# Designing a minibinder for a Tolumonas oxidoreductase

The starting design is an 84-residue helical minibinder set against an SDR family NAD(P)-dependent oxidoreductase from Tolumonas.

Target: MKLAIISGGSKGLGHAIAEKLIVDGYQVVEFSRSAPHAYSIKLDFSAPDLMLPALSANLETLAAKQWDEIVVVSNAASLSPIGPTSKKNSMAVLANININFTSAILFMSEVIKHFQSHPCRKVVASISSGAALKAYSGWSLYCSAKAGLESYVRTVAVEQETETSPFVILNVDPGVMDTDMQSLIRSSHKDDFPAVDYFIHRKESGELRTPDQVAIGVVKILHSDAKSGTRIAVFS

Starting binder: GNMPRIFTKKEKELLDEIYDLLYEQFEDPEDKKELKQVFKDLKNKEVSTDFAVLVIMLPMSMVPVPDELQKAFVRFMREAYKND

All structures and binding outcomes here are computed, not measured.

Binder helix 2 lies along target F193, A195, Y198 and F199, with binder D31 forming a salt bridge to target R202. Helix 3 covers a hydrophobic patch including target I82, M181, L184 and I185, while helix 4 reaches target P84 and S137. Each variant edits the template, meaning the best binder so far.

## 1. E30V

How would a binder carrying E30V fare against the target? Likely on par with the template, which stays.

Valine in helix 2 rests against target Y198 as glutamate does, suggesting that this contact needs no charge.

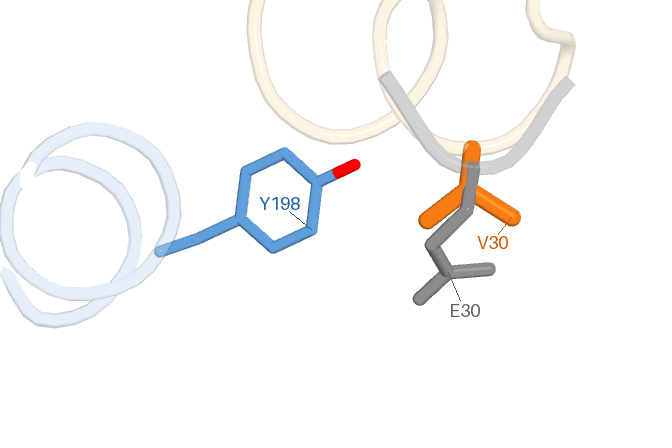
E30V beside target Y198, with old side chains gray, new ones orange and target residues blue in the close-ups. In every panel, a dashed line is a polar contact in that particular model; the discussion ignores those that don't recur across predictions.

## 2. S61E/M77K

Should S61E/M77K be considered a gain-of-binding variant? No, it is predicted to lose binding.

In the template, S61 in helix 3 makes a backbone hydrogen bond with target K203, and M77 in helix 4 lies against target S137. The variant has no reliable modelled placement. Either new charge may be costly to bury.

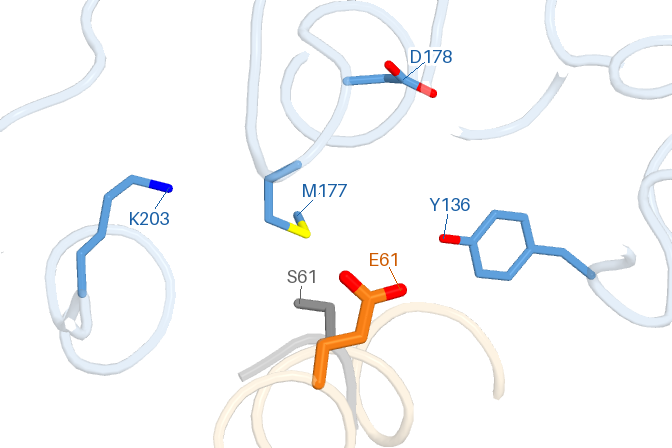
S61E with target Y136, M177, D178 and K203.

## 3. M77Y/Y81F

Does M77Y/Y81F compromise binding? No, it is expected to roughly match the template, which is retained.

In helix 4, position 77 moves its contact from target S137 to P84. Binder F81 keeps target G83 and P84 but trades K87 for I82. The contacts appear to be rearranged with little net benefit.

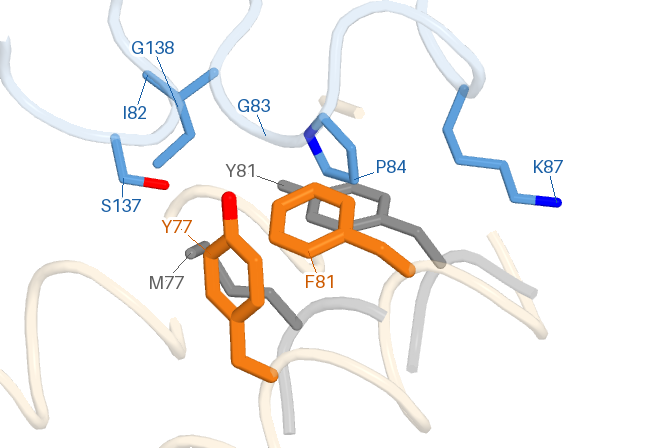
M77Y/Y81F with target I82, G83, P84, K87, S137 and G138.

## 4. P59I

What does P59I mean for target engagement? Probably stronger engagement, and this variant becomes the template.

Both residues touch target F199 from helix 3. Binder L58 gains target K203, although other contacts lapse, including backbone hydrogen bonds to target Y198 and D192. Isoleucine may help by restoring the helical amide hydrogen that proline lacks while keeping a nonpolar surface against the ring.

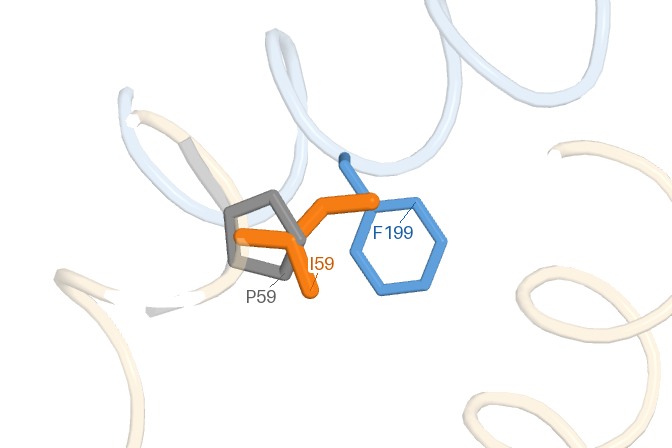
P59I beside target F199.

## 5. S48H/K82G

Should S48H/K82G bind worse than the template? No, it is predicted to bind better, and both edits carry forward.

Before and after, binder loop position 48 only grazes target H189, and position 82 in helix 4 only grazes target K87. Elsewhere, binder K45 regains its hydrogen bond to the target D192 backbone, and L54 regains target M181. Removing a lysine near K87 might ease repulsion, but neither edit can be credited alone.

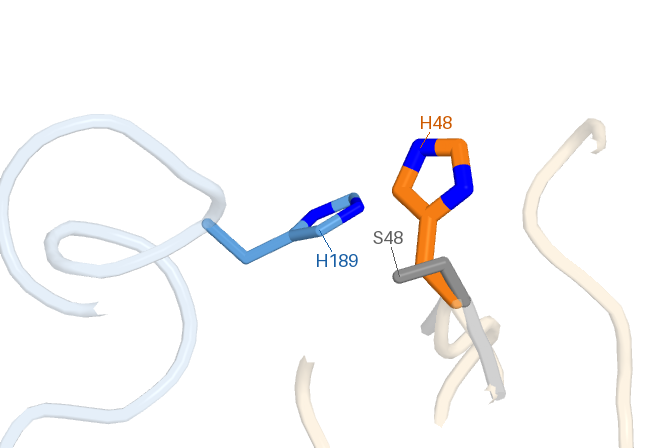
S48H beside target H189.

## 6. D41Y/L54F

How would the binder fare with D41Y/L54F? Likely far worse than the template.

In helix 2, Y41 keeps the aspartate's contact with target F193 and adds a hydrogen bond to target D191. However, position 54 in helix 3 loses target M181, and binder K45 loses target D192 and F193. The larger rings may displace their neighbors.

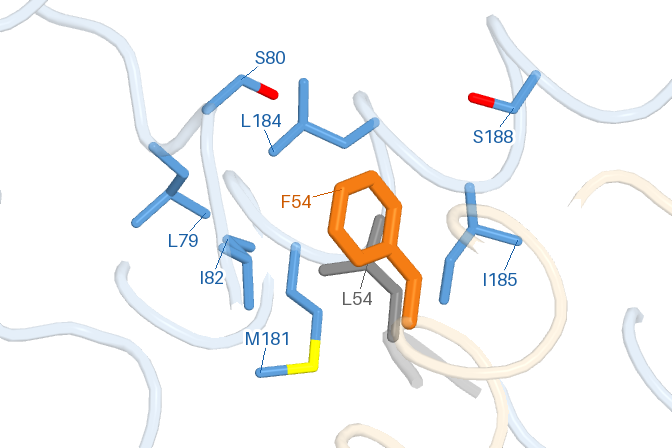
L54F among target L79, S80, I82, M181, L184, I185 and S188.

## 7. L54F

Is L54F alone a gain-of-binding variant? No, its predicted binding is weaker.

Phenylalanine keeps leucine's contacts with target I82, M181, L184 and I185 and adds L79. Yet binder D50 loses target I82, and M77 loses target G138. The rigid ring probably fits this patch less well than leucine, despite touching more of it.

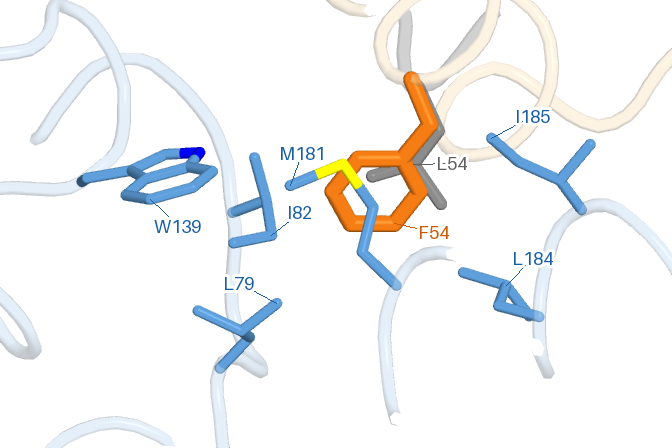
L54F among target L79, I82, W139, M181, L184 and I185.

## 8. D31H/D50Q/L54F

Does D31H/D50Q/L54F compromise binding? Yes, severely, according to the prediction.

No dependable pose emerges. Histidine cannot reproduce the salt bridge from binder D31 to target R202, and glutamine replaces a helix 3 aspartate that rests on target I82. Either could compound the cost of L54F.

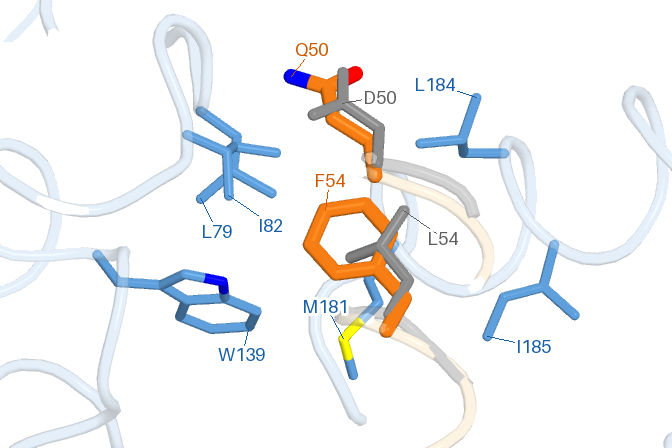
D50Q/L54F with target L79, I82, W139, M181, L184 and I185.

## 9. F51R/L54K/Y81K

What follows from F51R/L54K/Y81K? Probably much weaker engagement.

In the template, F51 contacts target S188, H189 and F193, L54 fills the hydrophobic patch, and Y81 covers target I82, G83, P84 and K87. The variant's placement is uncertain. Positive charges plausibly suit these largely nonpolar contacts poorly.

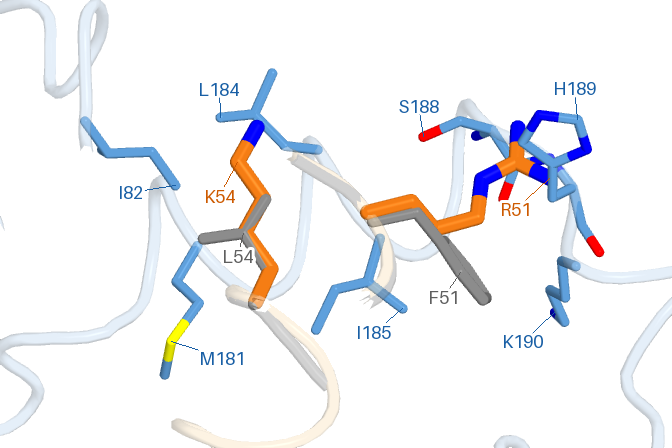
F51R/L54K laid onto the earlier design's pose, with target I82, M181, L184, I185, S188, H189 and K190.

## 10. D31N/M77A

Would D31N/M77A bind worse than the template? Yes, it is expected to bind far worse.

Asparagine removes the charge that pairs with target R202, and alanine shortens a side chain spanning target P84, S137 and G138. Either loss could matter, but no trustworthy pose is available to interpret.

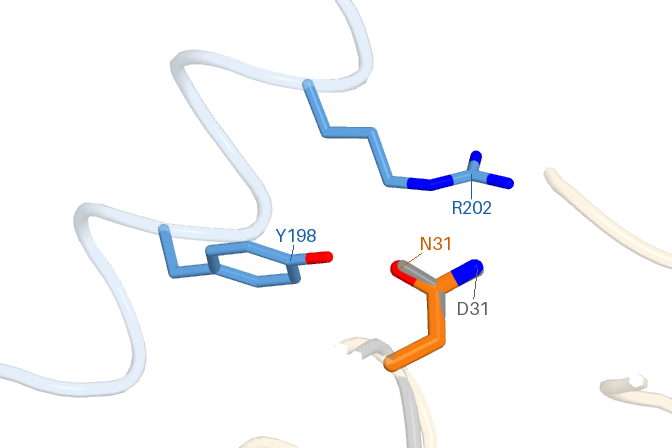
D31N laid onto the earlier design's pose, beside target Y198 and R202.

## 11. D41G/F51W/V74N

How would a binder with D41G/F51W/V74N fare? Likely far better, making it the new template.

W51 in helix 3 keeps phenylalanine's contacts, adds target I185 and V196, and hydrogen-bonds to the target backbone at I185 and S188. Tryptophan offers both a broader ring and a hydrogen-bond donor. In helix 4, N74 hydrogen-bonds to target S137, which valine only skims. G41 largely withdraws from target F193, while binder H48 gains a backbone hydrogen bond with target H189. The gain belongs to the edits as a group.

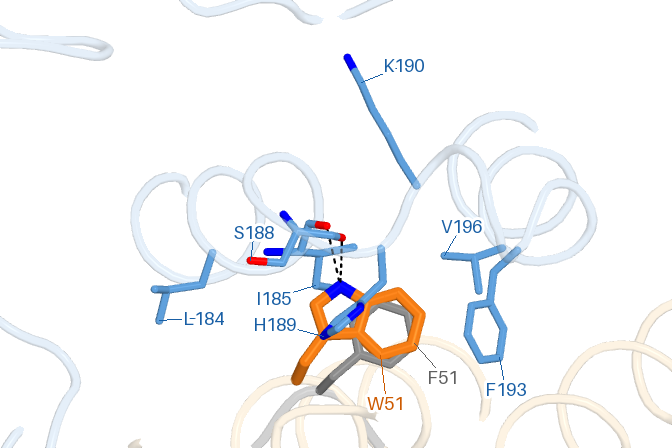
F51W among target L184, I185, S188, H189, K190, F193 and V196.

## 12. G41Q/R78E

Does G41Q/R78E count as a gain-of-binding variant? No, it is modelled as losing binding.

Glutamine restores packing against target F193. Position 78 in helix 4 remains marginal to target P84 and K87 despite the charge reversal. These contacts do not explain the decline.

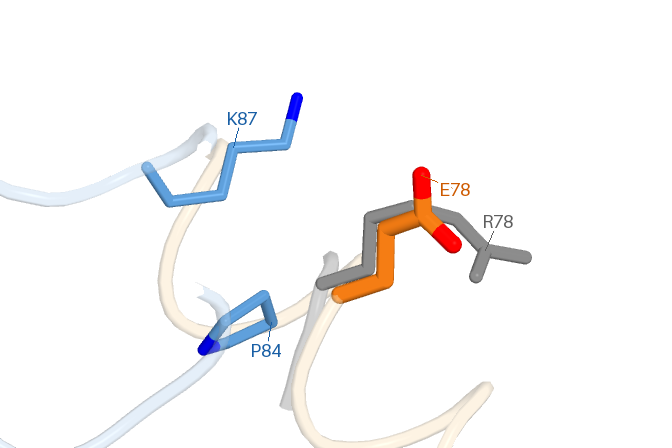
R78E near target P84 and K87.

## 13. Y23D/L54N/G82K

Is binding compromised by Y23D/L54N/G82K? Yes, the predicted loss is large.

Position 23 in helix 1 has no lasting target contact either way, and binder position 82 still only brushes target K87. N54 keeps target M181, L184 and I185 but loses L79, I82 and W139. A polar amide in this oily patch is a plausible cause, though the other edits may contribute.

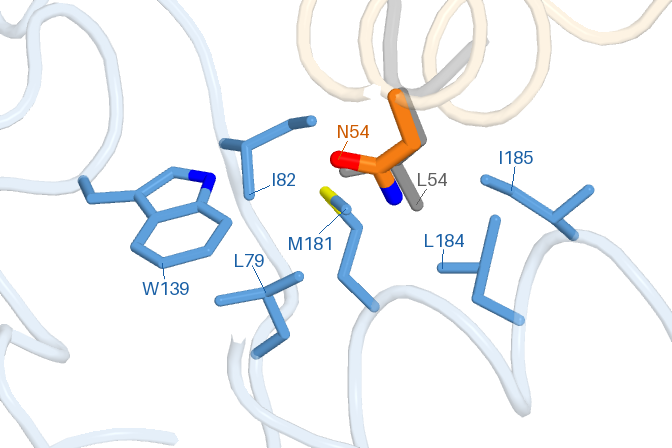
L54N among target L79, I82, W139, M181, L184 and I185.

## 14. W51T

What is the consequence of W51T for engagement? It probably weakens.

Threonine touches and hydrogen-bonds to target S188 but gives up I185, H189, F193 and V196. Binder V47 and H48 also lose contacts with target H189. This single edit suggests that a small polar side chain cannot replace the ring's broad coverage.

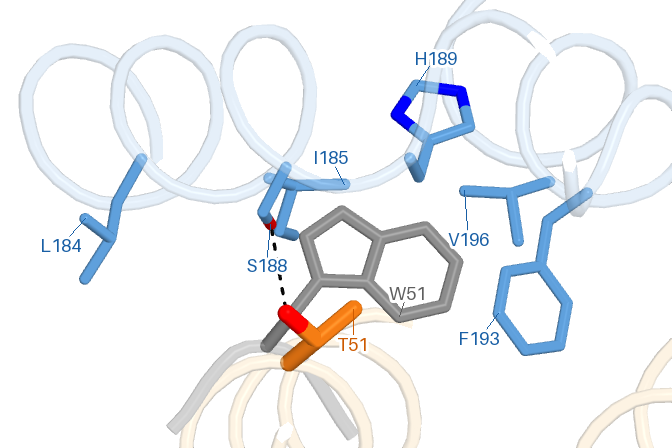
W51T among target L184, I185, S188, H189, F193 and V196.

## 15. P4T/G41Y/D50W

Should P4T/G41Y/D50W bind worse than the template? Yes, far worse in the prediction.

Binder loop position 4 loses its faint contact with target H189. Y41 lies against target F193, but binder L42 loses that ring and K45 loses its hydrogen bond to target D192. D50 hydrogen-bonds to target S80 and touches I82, whereas W50 merely brushes target L184. Added bulk seems to disturb existing contacts.

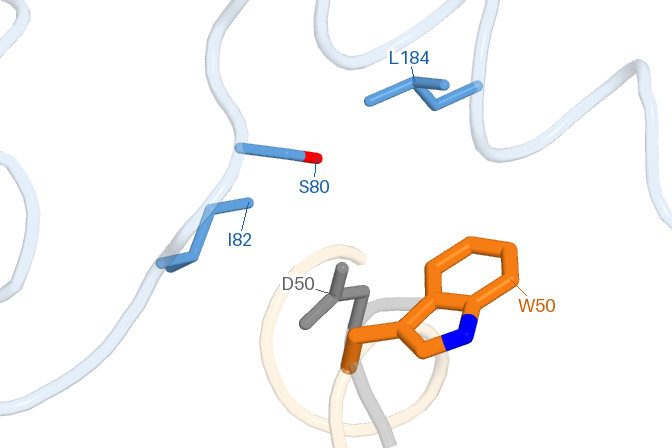
D50W with target S80, I82 and L184.

## 16. F26V/Q70K/Y81F

How would the binder fare carrying F26V/Q70K/Y81F? Likely worse than the template.

Shortening binder loop residue F26 removes its contact with target F199, and K70 in helix 4 loses glutamine's light touch on target S137. F81 keeps tyrosine's contacts. The lost aromatic packing may outweigh a new salt bridge from binder D28 to target R202, but no edit is isolated.

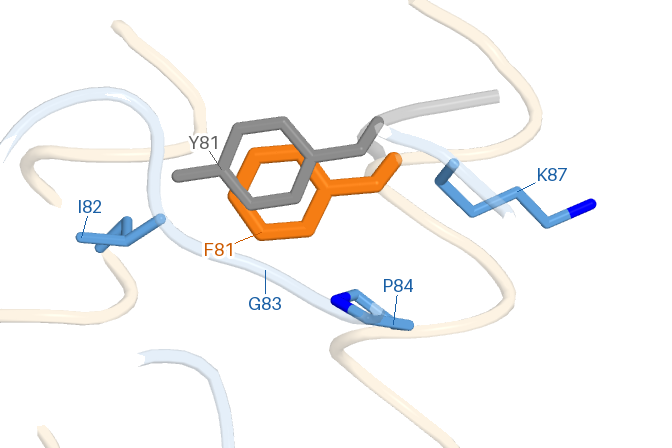
Y81F with target I82, G83, P84 and K87.

## What the predictions favor

The best design is variant 11, carrying D41G/S48H/F51W/P59I/V74N/K82G. It is predicted to bind far better than the start, with a confidently modelled interface.

Final binder: GNMPRIFTKKEKELLDEIYDLLYEQFEDPEDKKELKQVFKGLKNKEVHTDWAVLVIMLIMSMVPVPDELQKAFNRFMREAYGND

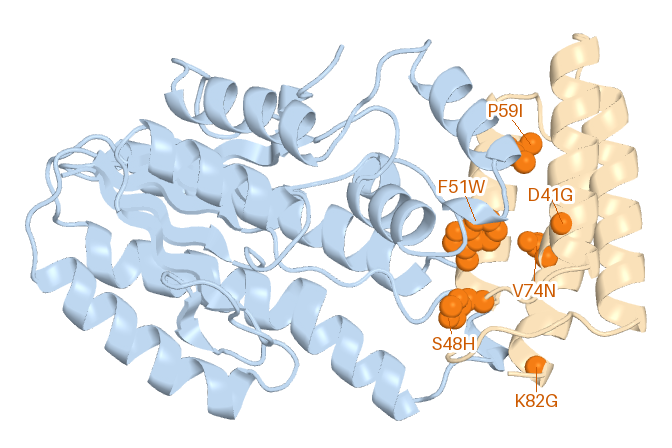
The final complex, with the target pale blue, the binder pale orange and side chains that differ from the start as orange spheres.

The predictions favor a hydrophobic binder helix 3: leucine at 54 for the patch around target I82 and L184, tryptophan at 51 reaching from target I185 to V196, and isoleucine over proline at 59. Binder F26, V38, L58 and M62 join I59 around target F199, while M77 and an aromatic residue at 81 extend the interface along helix 4.

Polar groups line the edges: binder D31 pairs with target R202, H48 with H189, D50 with S80, S61 with K203 and N74 with S137. Support for these, and for glycine at binder positions 41 and 82, comes from combined edits and is less certain.

The clearest changes to avoid are phenylalanine at binder position 54 and threonine at 51. Combined edits also caution against charged or polar residues at 54, positive charge at 51, bulk at 41 or 50, and removing the negative charge at 31.